# Stepwise changes to a minibinder against a WbuC cupin protein

The target is the bacterial cupin fold metalloprotein WbuC (a cupin domain-containing protein).

Target sequence: MLRIDNQIVEKLYLEAKHSPRKRSHYLLHKSHQDKVQRLLIGFVRGSFVEPHCHELPHQWESFFILEGNLKLTILDENNNIKSTEIIGLGTSIFAVEIQPNEIHSLECLSERALLLEIKEGPFDPSFAKKLI

Starting binder, 66 residues: MIKKYRELREELLKLSPEIVEIIDKMRKSPDYNPNKAEKLFSKLIKKYKDNPELVKVLRELLKFYD

Folding the sequences together gives this model.
Amino acid sequence: MLRIDNQIVEKLYLEAKHSPRKRSHYLLHKSHQDKVQRLLIGFVRGSFVEPHCHELPHQWESFFILEGNLKLTILDENNNIKSTEIIGLGTSIFAVEIQPNEIHSLECLSERALLLEIKEGPFDPSFAKKLI
Amino acid sequence: MIKKYRELREELLKLSPEIVEIIDKMRKSPDYNPNKAEKLFSKLIKKYKDNPELVKVLRELLKFYD
Repeated sequence: MLRIDNQIVEKLYLEAKHSPRKRSHYLLHKSHQDKVQRLLIGFVRGSFVEPHCHELPHQWESFFILEGNLKLTILDENNNIKSTEIIGLGTSIFAVEIQPNEIHSLECLSERALLLEIKEGPFDPSFAKKLI
Repeated sequence: MIKKYRELREELLKLSPEIVEIIDKMRKSPDYNPNKAEKLFSKLIKKYKDNPELVKVLRELLKFYD
């Protein structure tokens, strides 16, 4: 049994603080061949995940906010904003599921935020996420 | 407009086929991790800091390695 505890989470935030992207990843899956990929992402304030979507037609992605707040933006093909929501602690939205081909971005608004990401695998290195 | 992954790879291939091979080997590894990708790109950017065109392509390409 693996315990995801404060030692793991605090290390993740420390790594995020020193990251140029201001985030760090802790993988729960052991291989990119795993059919269900799960990871923790630790963010610090100002981390910005650029607008992107997944190329695979069936690839869903679920975000569960465990700490802090993120701004989730959904965009159209012309990079126009379709919706913007603040998700996580203190909001009515503690989780979202991104449909295949939904263009989205994330920004960390709180000092720290912790995200559980669950997505369909296997990861195919020949298909990259798209920046729009 | 934001450049697509394939366009950035083609630019990098023209600048350094060797760097493309290094990045591709890391990406194909069964134990791929976005943190390892960030570390590799940081090392490459530092090594080639005197080549602004290469650094710009590497910074943009890193965005696809989450």

All structures and effects on binding here come from computational prediction, not from laboratory measurement.

## Step 1: Y5→I and F64→I

Binder Y5, in helix 1, rests on target A128, and F64, in helix 4, lies against target K129, K130 and L131. With isoleucine at both, the binder is predicted to stick about as well as the starting design.

I5 has no stable partner, and I64 meets target E50. The binder shifts, bringing its M1 against target E50 and H52, which may offset the lost aromatic packing. The start remains the working design.

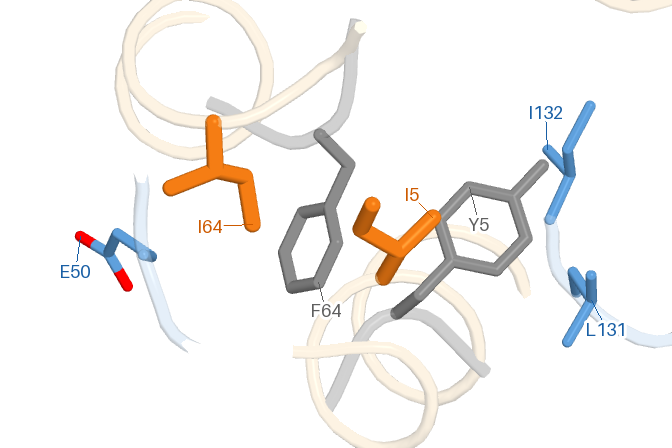
F64→I and Y5→I near target E50, L131 and I132, with the old binder overlaid on the new pose, old side chains gray, new ones orange and target residues blue. Dashes in these pictures mark polar contacts in a single prediction; the text goes by what most predictions agree on, which may be fewer bonds.

## Step 2: P30→A and D66→V

Binder loop residue P30 shares a backbone hydrogen bond with target H32, and the terminal D66 forms salt bridges with target R21, R23 and K129. One would expect this variant to bind more weakly than the working design.

It cannot be placed reliably on the target. Valine cannot pair with the basic cluster, and alanine may loosen the loop; either could be responsible.

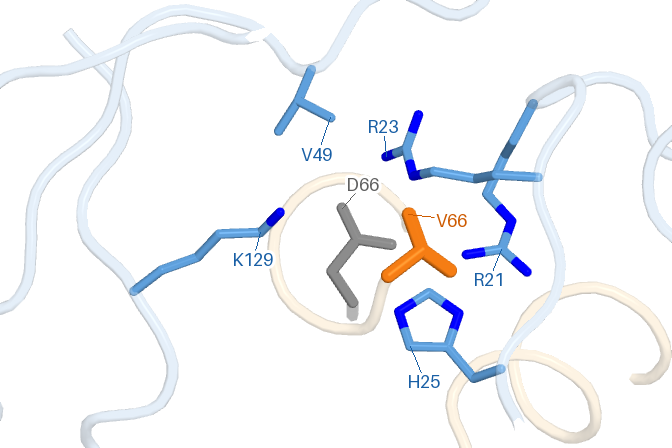
D66→V beside target R21, R23 and K129.

## Step 3: K28→R and N33→Y

Binder K28, in helix 2, only grazes target H32, while N33 in the following loop sits on target L27. The pair of changes weakens predicted affinity.

No dependable binding arrangement emerges. Tyrosine may be too bulky beside target L27, but its effect cannot be separated from the arginine's.

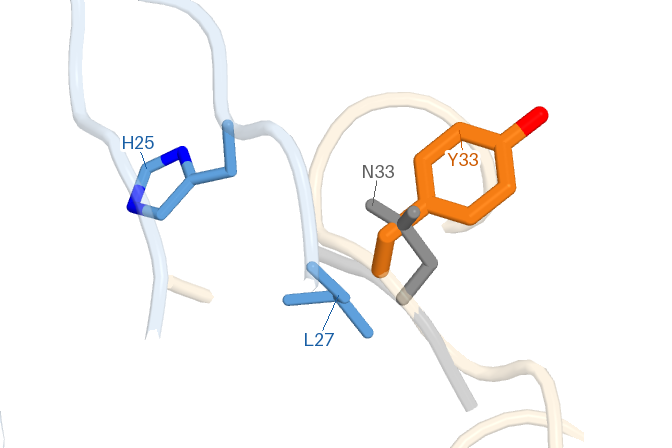
N33→Y beside target H25 and L27.

## Step 4: K4→N and Y32→M

Both positions lie in binder loops: K4 has no lasting target contact, and Y32 just brushes target L27. Here is what the changes do: they raise predicted affinity.

M32 nestles against target H32, F123 and P125, and its backbone hydrogen-bonds to that histidine. N4 only grazes target K129, but neighbouring binder K3 gains a backbone hydrogen bond with target L131, and binder Y5 moves from target A128 to P125 and S126. Flexible, nonpolar methionine plausibly fits among the rings better than tyrosine, though either change may contribute. Both enter the working design.

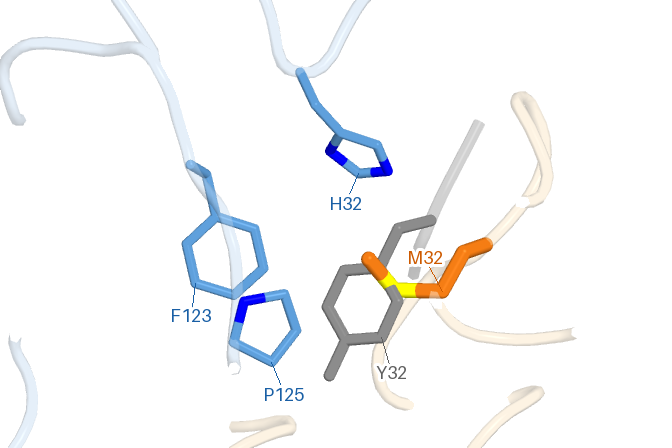
Y32→M with target H32, F123 and P125.

## Step 5: K3→L and E60→M

Binder K3 holds target L131 backbone to backbone, and E60, in helix 4, sits near the like-charged target E50. The predicted affinity reading is down.

L3 and M60 merely skim target L131, and the backbone bond disappears. That loss may outweigh any relief from charge repulsion.

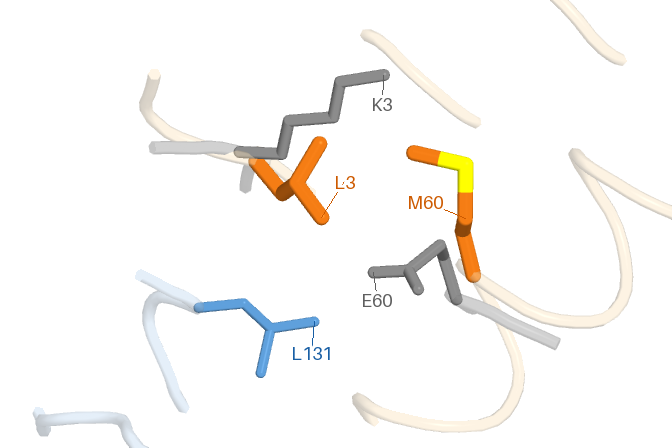
K3→L and E60→M near target L131.

## Step 6: M32→Q and E38→V

Binder M32 lies against target H32, F123 and P125. E38, in helix 3, hydrogen-bonds to target S19, rests on P20, and holds R21 by a salt bridge and a bond to its backbone. The binder bearing both changes is predicted to stick far worse than the working design.

Its position on the target is uncertain. Glutamine puts a polar amide on a largely nonpolar patch, and valine cannot make glutamate's polar bonds, so both may hurt.

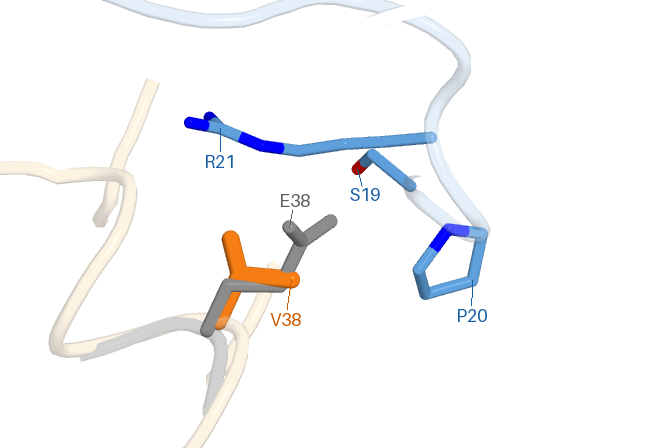
E38→V beside target S19, P20 and R21.

## Step 7: M32→H and E38→Q

The same binder residues change: M32 by target F123 and P125, and E38 by target R21. One would expect this variant to bind far more weakly than the working design.

Again there is no trustworthy complex. Glutamine keeps glutamate's shape without its charge, hinting that the salt bridge matters, although the new histidine could equally be at fault.

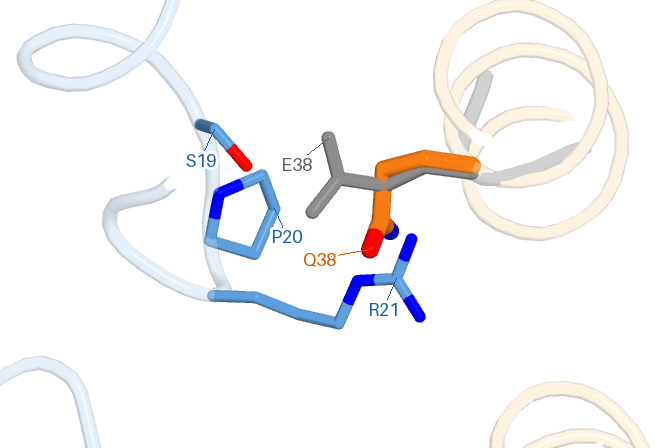
E38→Q beside target S19, P20 and R21.

## Step 8: E38→M and K63→R

Binder E38 pairs with target R21. K63, in helix 4, forms a salt bridge with target E50, leans on L131 and bonds to K129 through its backbone. These changes greatly weaken predicted affinity.

The binder finds no clear placement. Arginine preserves the positive charge, so losing the acid at 38 seems the likelier cause.

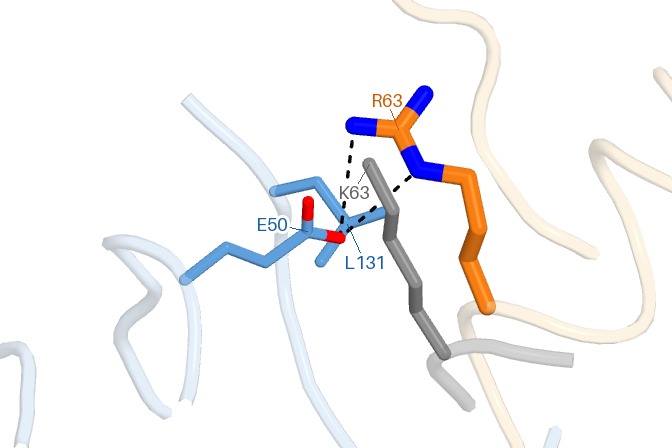
K63→R near target E50 and L131.

## Step 9: N35→Q and E38→F

In binder helix 3, N35 hydrogen-bonds to target S24 and the H25 backbone, while E38 engages target S19 through R21. Here the changes lower computed affinity sharply.

The docking is too uncertain to read. Glutamine may overreach the short hydrogen bonds, and phenylalanine offers R21 no counter-charge. Four E38 replacements now accompany large losses, implicating the glutamate, though none is tested alone.

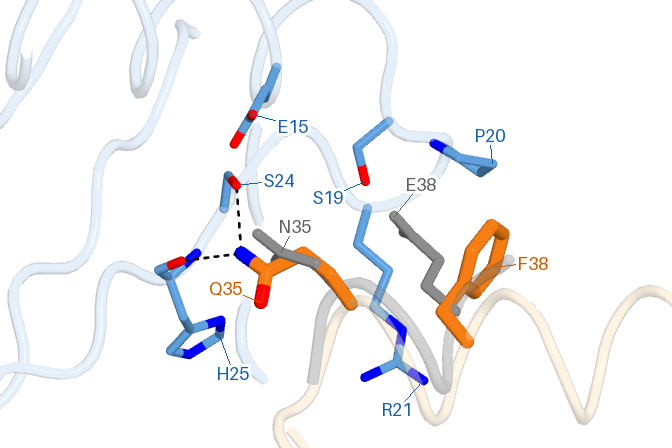
E38→F and N35→Q with target S19, P20, R21, S24 and H25.

## Step 10: I2→S and Y65→L

Binder I2, in the N-terminal loop, touches target K130. Y65, in helix 4, covers target P125 and bonds to R21 through its backbone. The check on predicted affinity reads down.

Neither new residue keeps a stable contact, and binder Y5 leaves target P125 and S126. The smaller side chains probably fail to reach their partners.

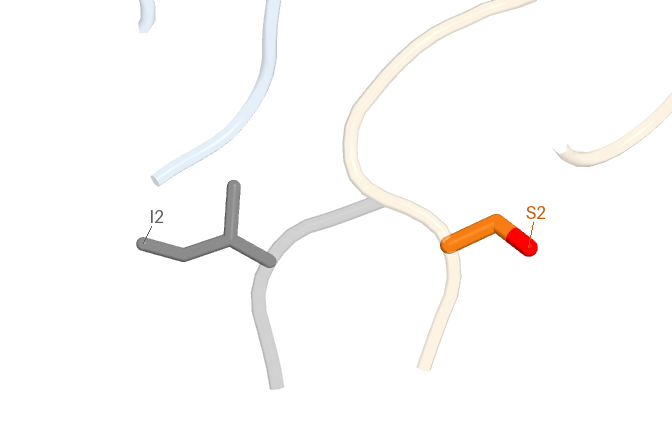
I2→S, with the old binder overlaid on the new pose and no target residue near enough to draw.

## Step 11: R27→K and Y65→W

Binder R27, in helix 2, forms a salt bridge with target D124 and lies along P125 and S126; binder Y65 also touches that proline. The binder bearing these changes is predicted to stick better than the working design.

K27 keeps those contacts and adds a hydrogen bond to target S126, while W65 retains tyrosine's partners. Binder R6 gains target E55, S126 and F127, but it does so in step 10 too, so that alone is insufficient. The added bond or the broader ring may explain the gain. Both changes are carried forward.

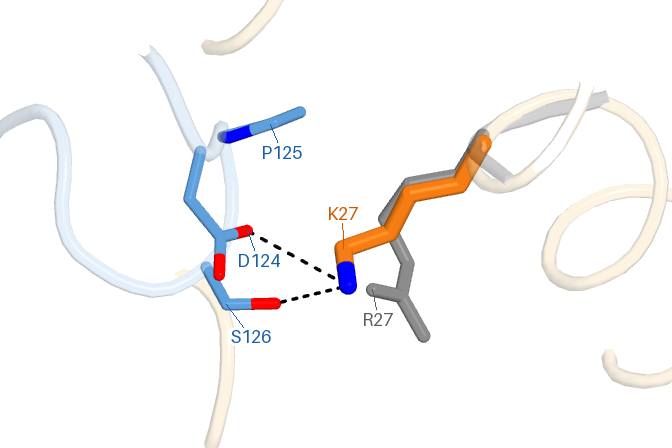
R27→K with target D124, P125 and S126.

## Step 12: K27→Y and K63→D

Binder K27 pairs with target D124, and K63 lies against target E50 and L131. One would expect this variant to bind far more weakly than the working design.

Y27 keeps only target P125. D63 retains target L131 and the backbone bond to K129 but leaves E50. Removing positive charge beside two target acids, and facing one with another acid, is the likely cost.

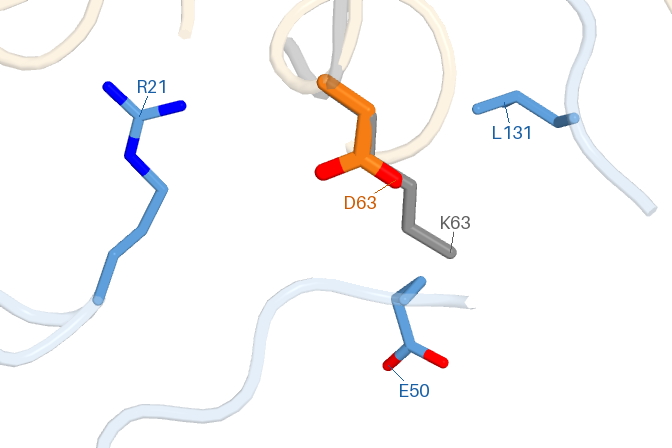
K63→D near target R21, E50 and L131.

## Step 13: L8→A and K63→Q

Binder L8, in helix 1, scarcely reaches target L131, while K63 contacts both L131 and E50. This pair weakens modelled affinity.

A8 has no consistent contact, and Q63 keeps only the backbone bond to target K129. Lysine's long, positively tipped chain probably suits this spot better than a neutral amide.

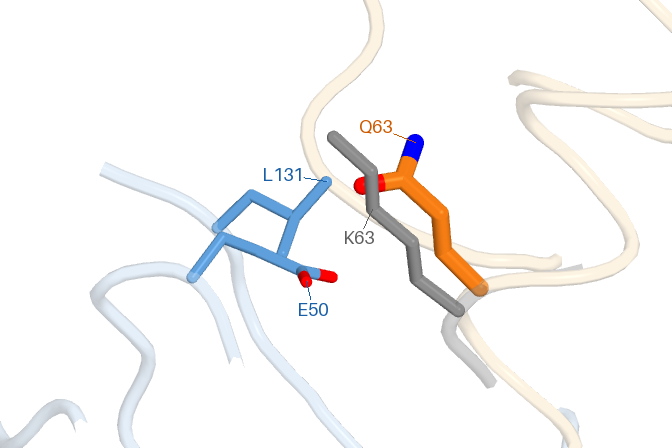
K63→Q near target E50 and L131.

## Step 14: I2→L and F64→D

Binder I2 touches target K130 and I132, and F64 rests on target K129 and L131. Here is their effect: predicted affinity falls steeply.

L2 keeps its partners and adds target L131. D64 trades its packing for a hydrogen bond to the target K129 backbone, and binder K27 loses its bonds to target D124 and S126. Putting a charge in place of a nonpolar ring is the likelier culprit.

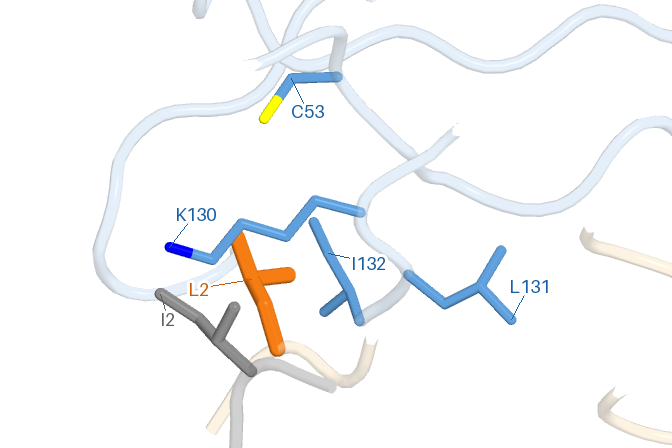
I2→L with target K130, L131 and I132.

## Step 15: L8→A and P34→L

Binder L8 grazes target L131. P34, at the start of helix 3, sits on target H25 and bonds to R21 through its backbone. The predicted affinity reading is up.

L34 gives up that bond but spans target H25 and L27. The preceding binder loop gains hydrogen bonds to target K30 and S31, and binder M32 now pairs backbone to backbone with target H32. A8 makes no stable contact and also appears in step 13, so leucine's wider coverage of the target strand probably drives the gain. Both changes join the working design.

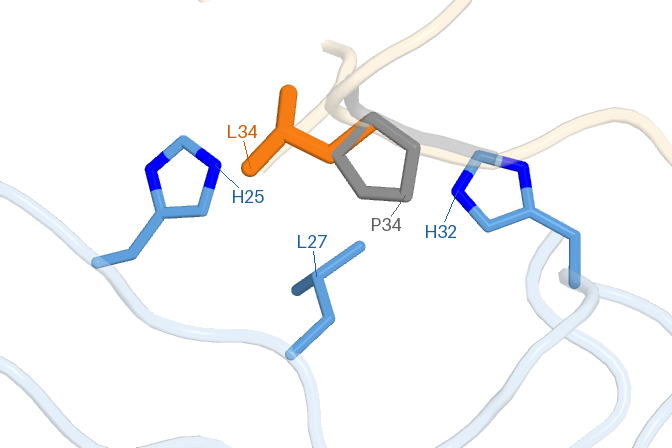
P34→L near target H25, L27 and H32, with the old binder overlaid on the new pose.

## Step 16: K3→T and P30→S

Both binder loop residues bond through their backbones, K3 to target L131 and P30 to target S31. The changed binder is predicted to stick far worse than the working design.

T3 preserves its bond, but S30 only brushes target K30 and S31, and binder L34 slips off target L27. Proline's rigidity may be what holds this loop in register.

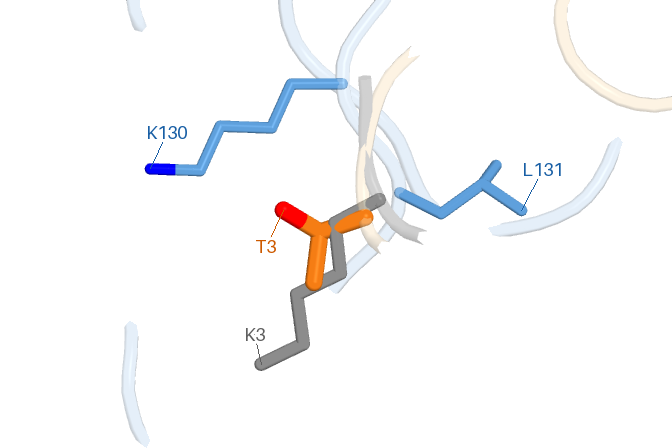
K3→T beside target K130 and L131.

## Step 17: R6→L and D66→G

Binder R6, in helix 1, forms a salt bridge with target E55, bonds to the S126 backbone and lies on F127. Binder D66 pairs with target R21 and K129. One would expect this variant to bind more weakly than the working design.

L6 holds nothing steadily, while G66 makes backbone hydrogen bonds to target R21 and R23. These apparently do not repay the lost salt bridges.

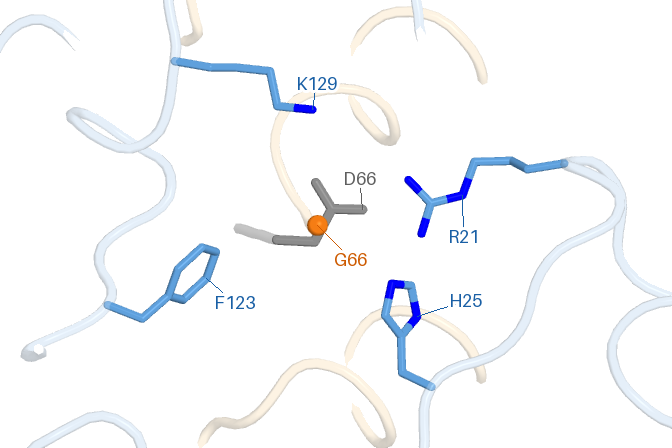
D66→G with target R21, H25, F123 and K129.

## Step 18: L34→P and L54→I

Binder L34 covers target H25 and L27, while L54, in helix 4, has no regular target contact. The two changes greatly weaken predicted affinity.

P34 touches only target H25, and the loop bonds gained in step 15 vanish. I54 stays off the interface, so this reversal supports leucine at 34, although an effect of I54 on the fold remains possible.

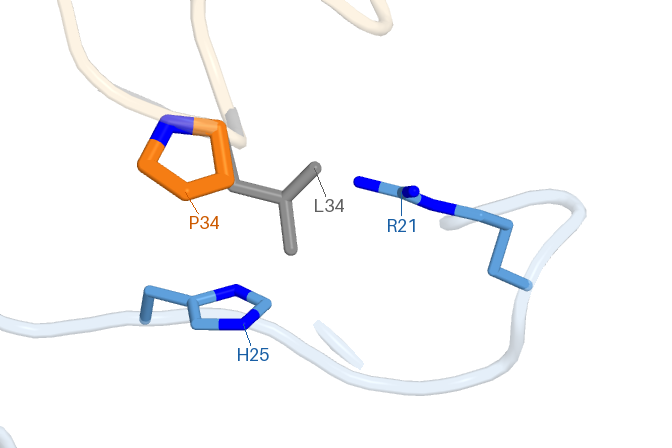
L34→P near target R21 and H25, with the old binder overlaid on the new pose.

## Step 19: M32→R and F64→L

Binder M32 pairs with the backbone of target H32, and F64 lies on target K129 and L131. Here the changes lower computed affinity by a wide margin.

The binder shifts. R32 reaches target L27, H29, H32 and F123 but brings its positive charge near K119, and L64 keeps only target L131. Repulsion and reduced packing may outweigh the added contacts.

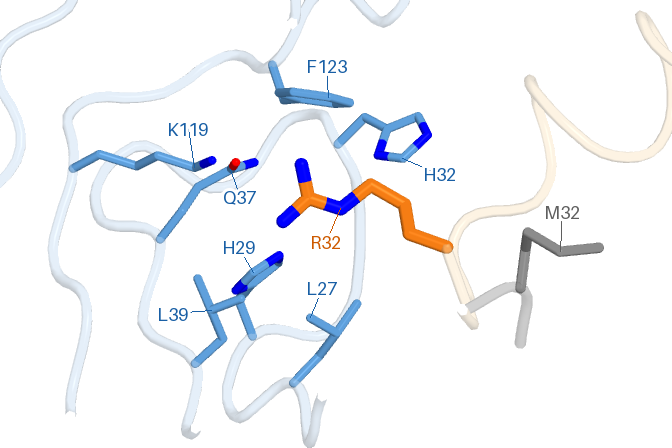
M32→R among target L27, H29, H32, K119 and F123, with the old binder overlaid on the new pose.

## The resulting design

The best design comes from step 15 and carries K4→N, L8→A, R27→K, Y32→M, P34→L and Y65→W. It is predicted to bind far better than the start, with a confidently modelled interface.

Final sequence: MIKNYREAREELLKLSPEIVEIIDKMKKSPDMNLNKAEKLFSKLIKKYKDNPELVKVLRELLKFWD

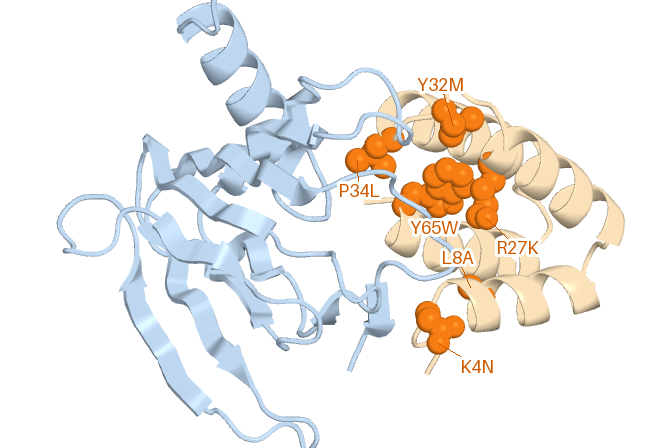
The whole final complex, with the target pale blue, the binder pale orange and side chains that differ from the start as orange spheres.

## What this target wants from a binder

Because the changes come in pairs, single-position preferences are inferences. Along target H25 to H32, the predictions favor leucine at binder 34, short amides at 33 and 35, and a loop with P30 and M32 that offers backbone hydrogen bonds. Along target P125 to L131, they favor large nonpolar side chains, notably binder F64 and W65, plus a backbone bond from position 3. Isoleucines at 5 and 64 are tolerated in the starting design, with a shifted pose.

Around these patches, the predictions favor complementary charges: binder R6 for target E55, K27 for D124, K63 near E50, and D66 for R21 and K129. Binder E38 also looks worth keeping, although it is not among the final design's steady contacts.

They disfavor removing those charges, placing acids at 63 or 64, putting polar or basic side chains at 32, shrinking 65, replacing the proline at 30 and restoring the one at 34.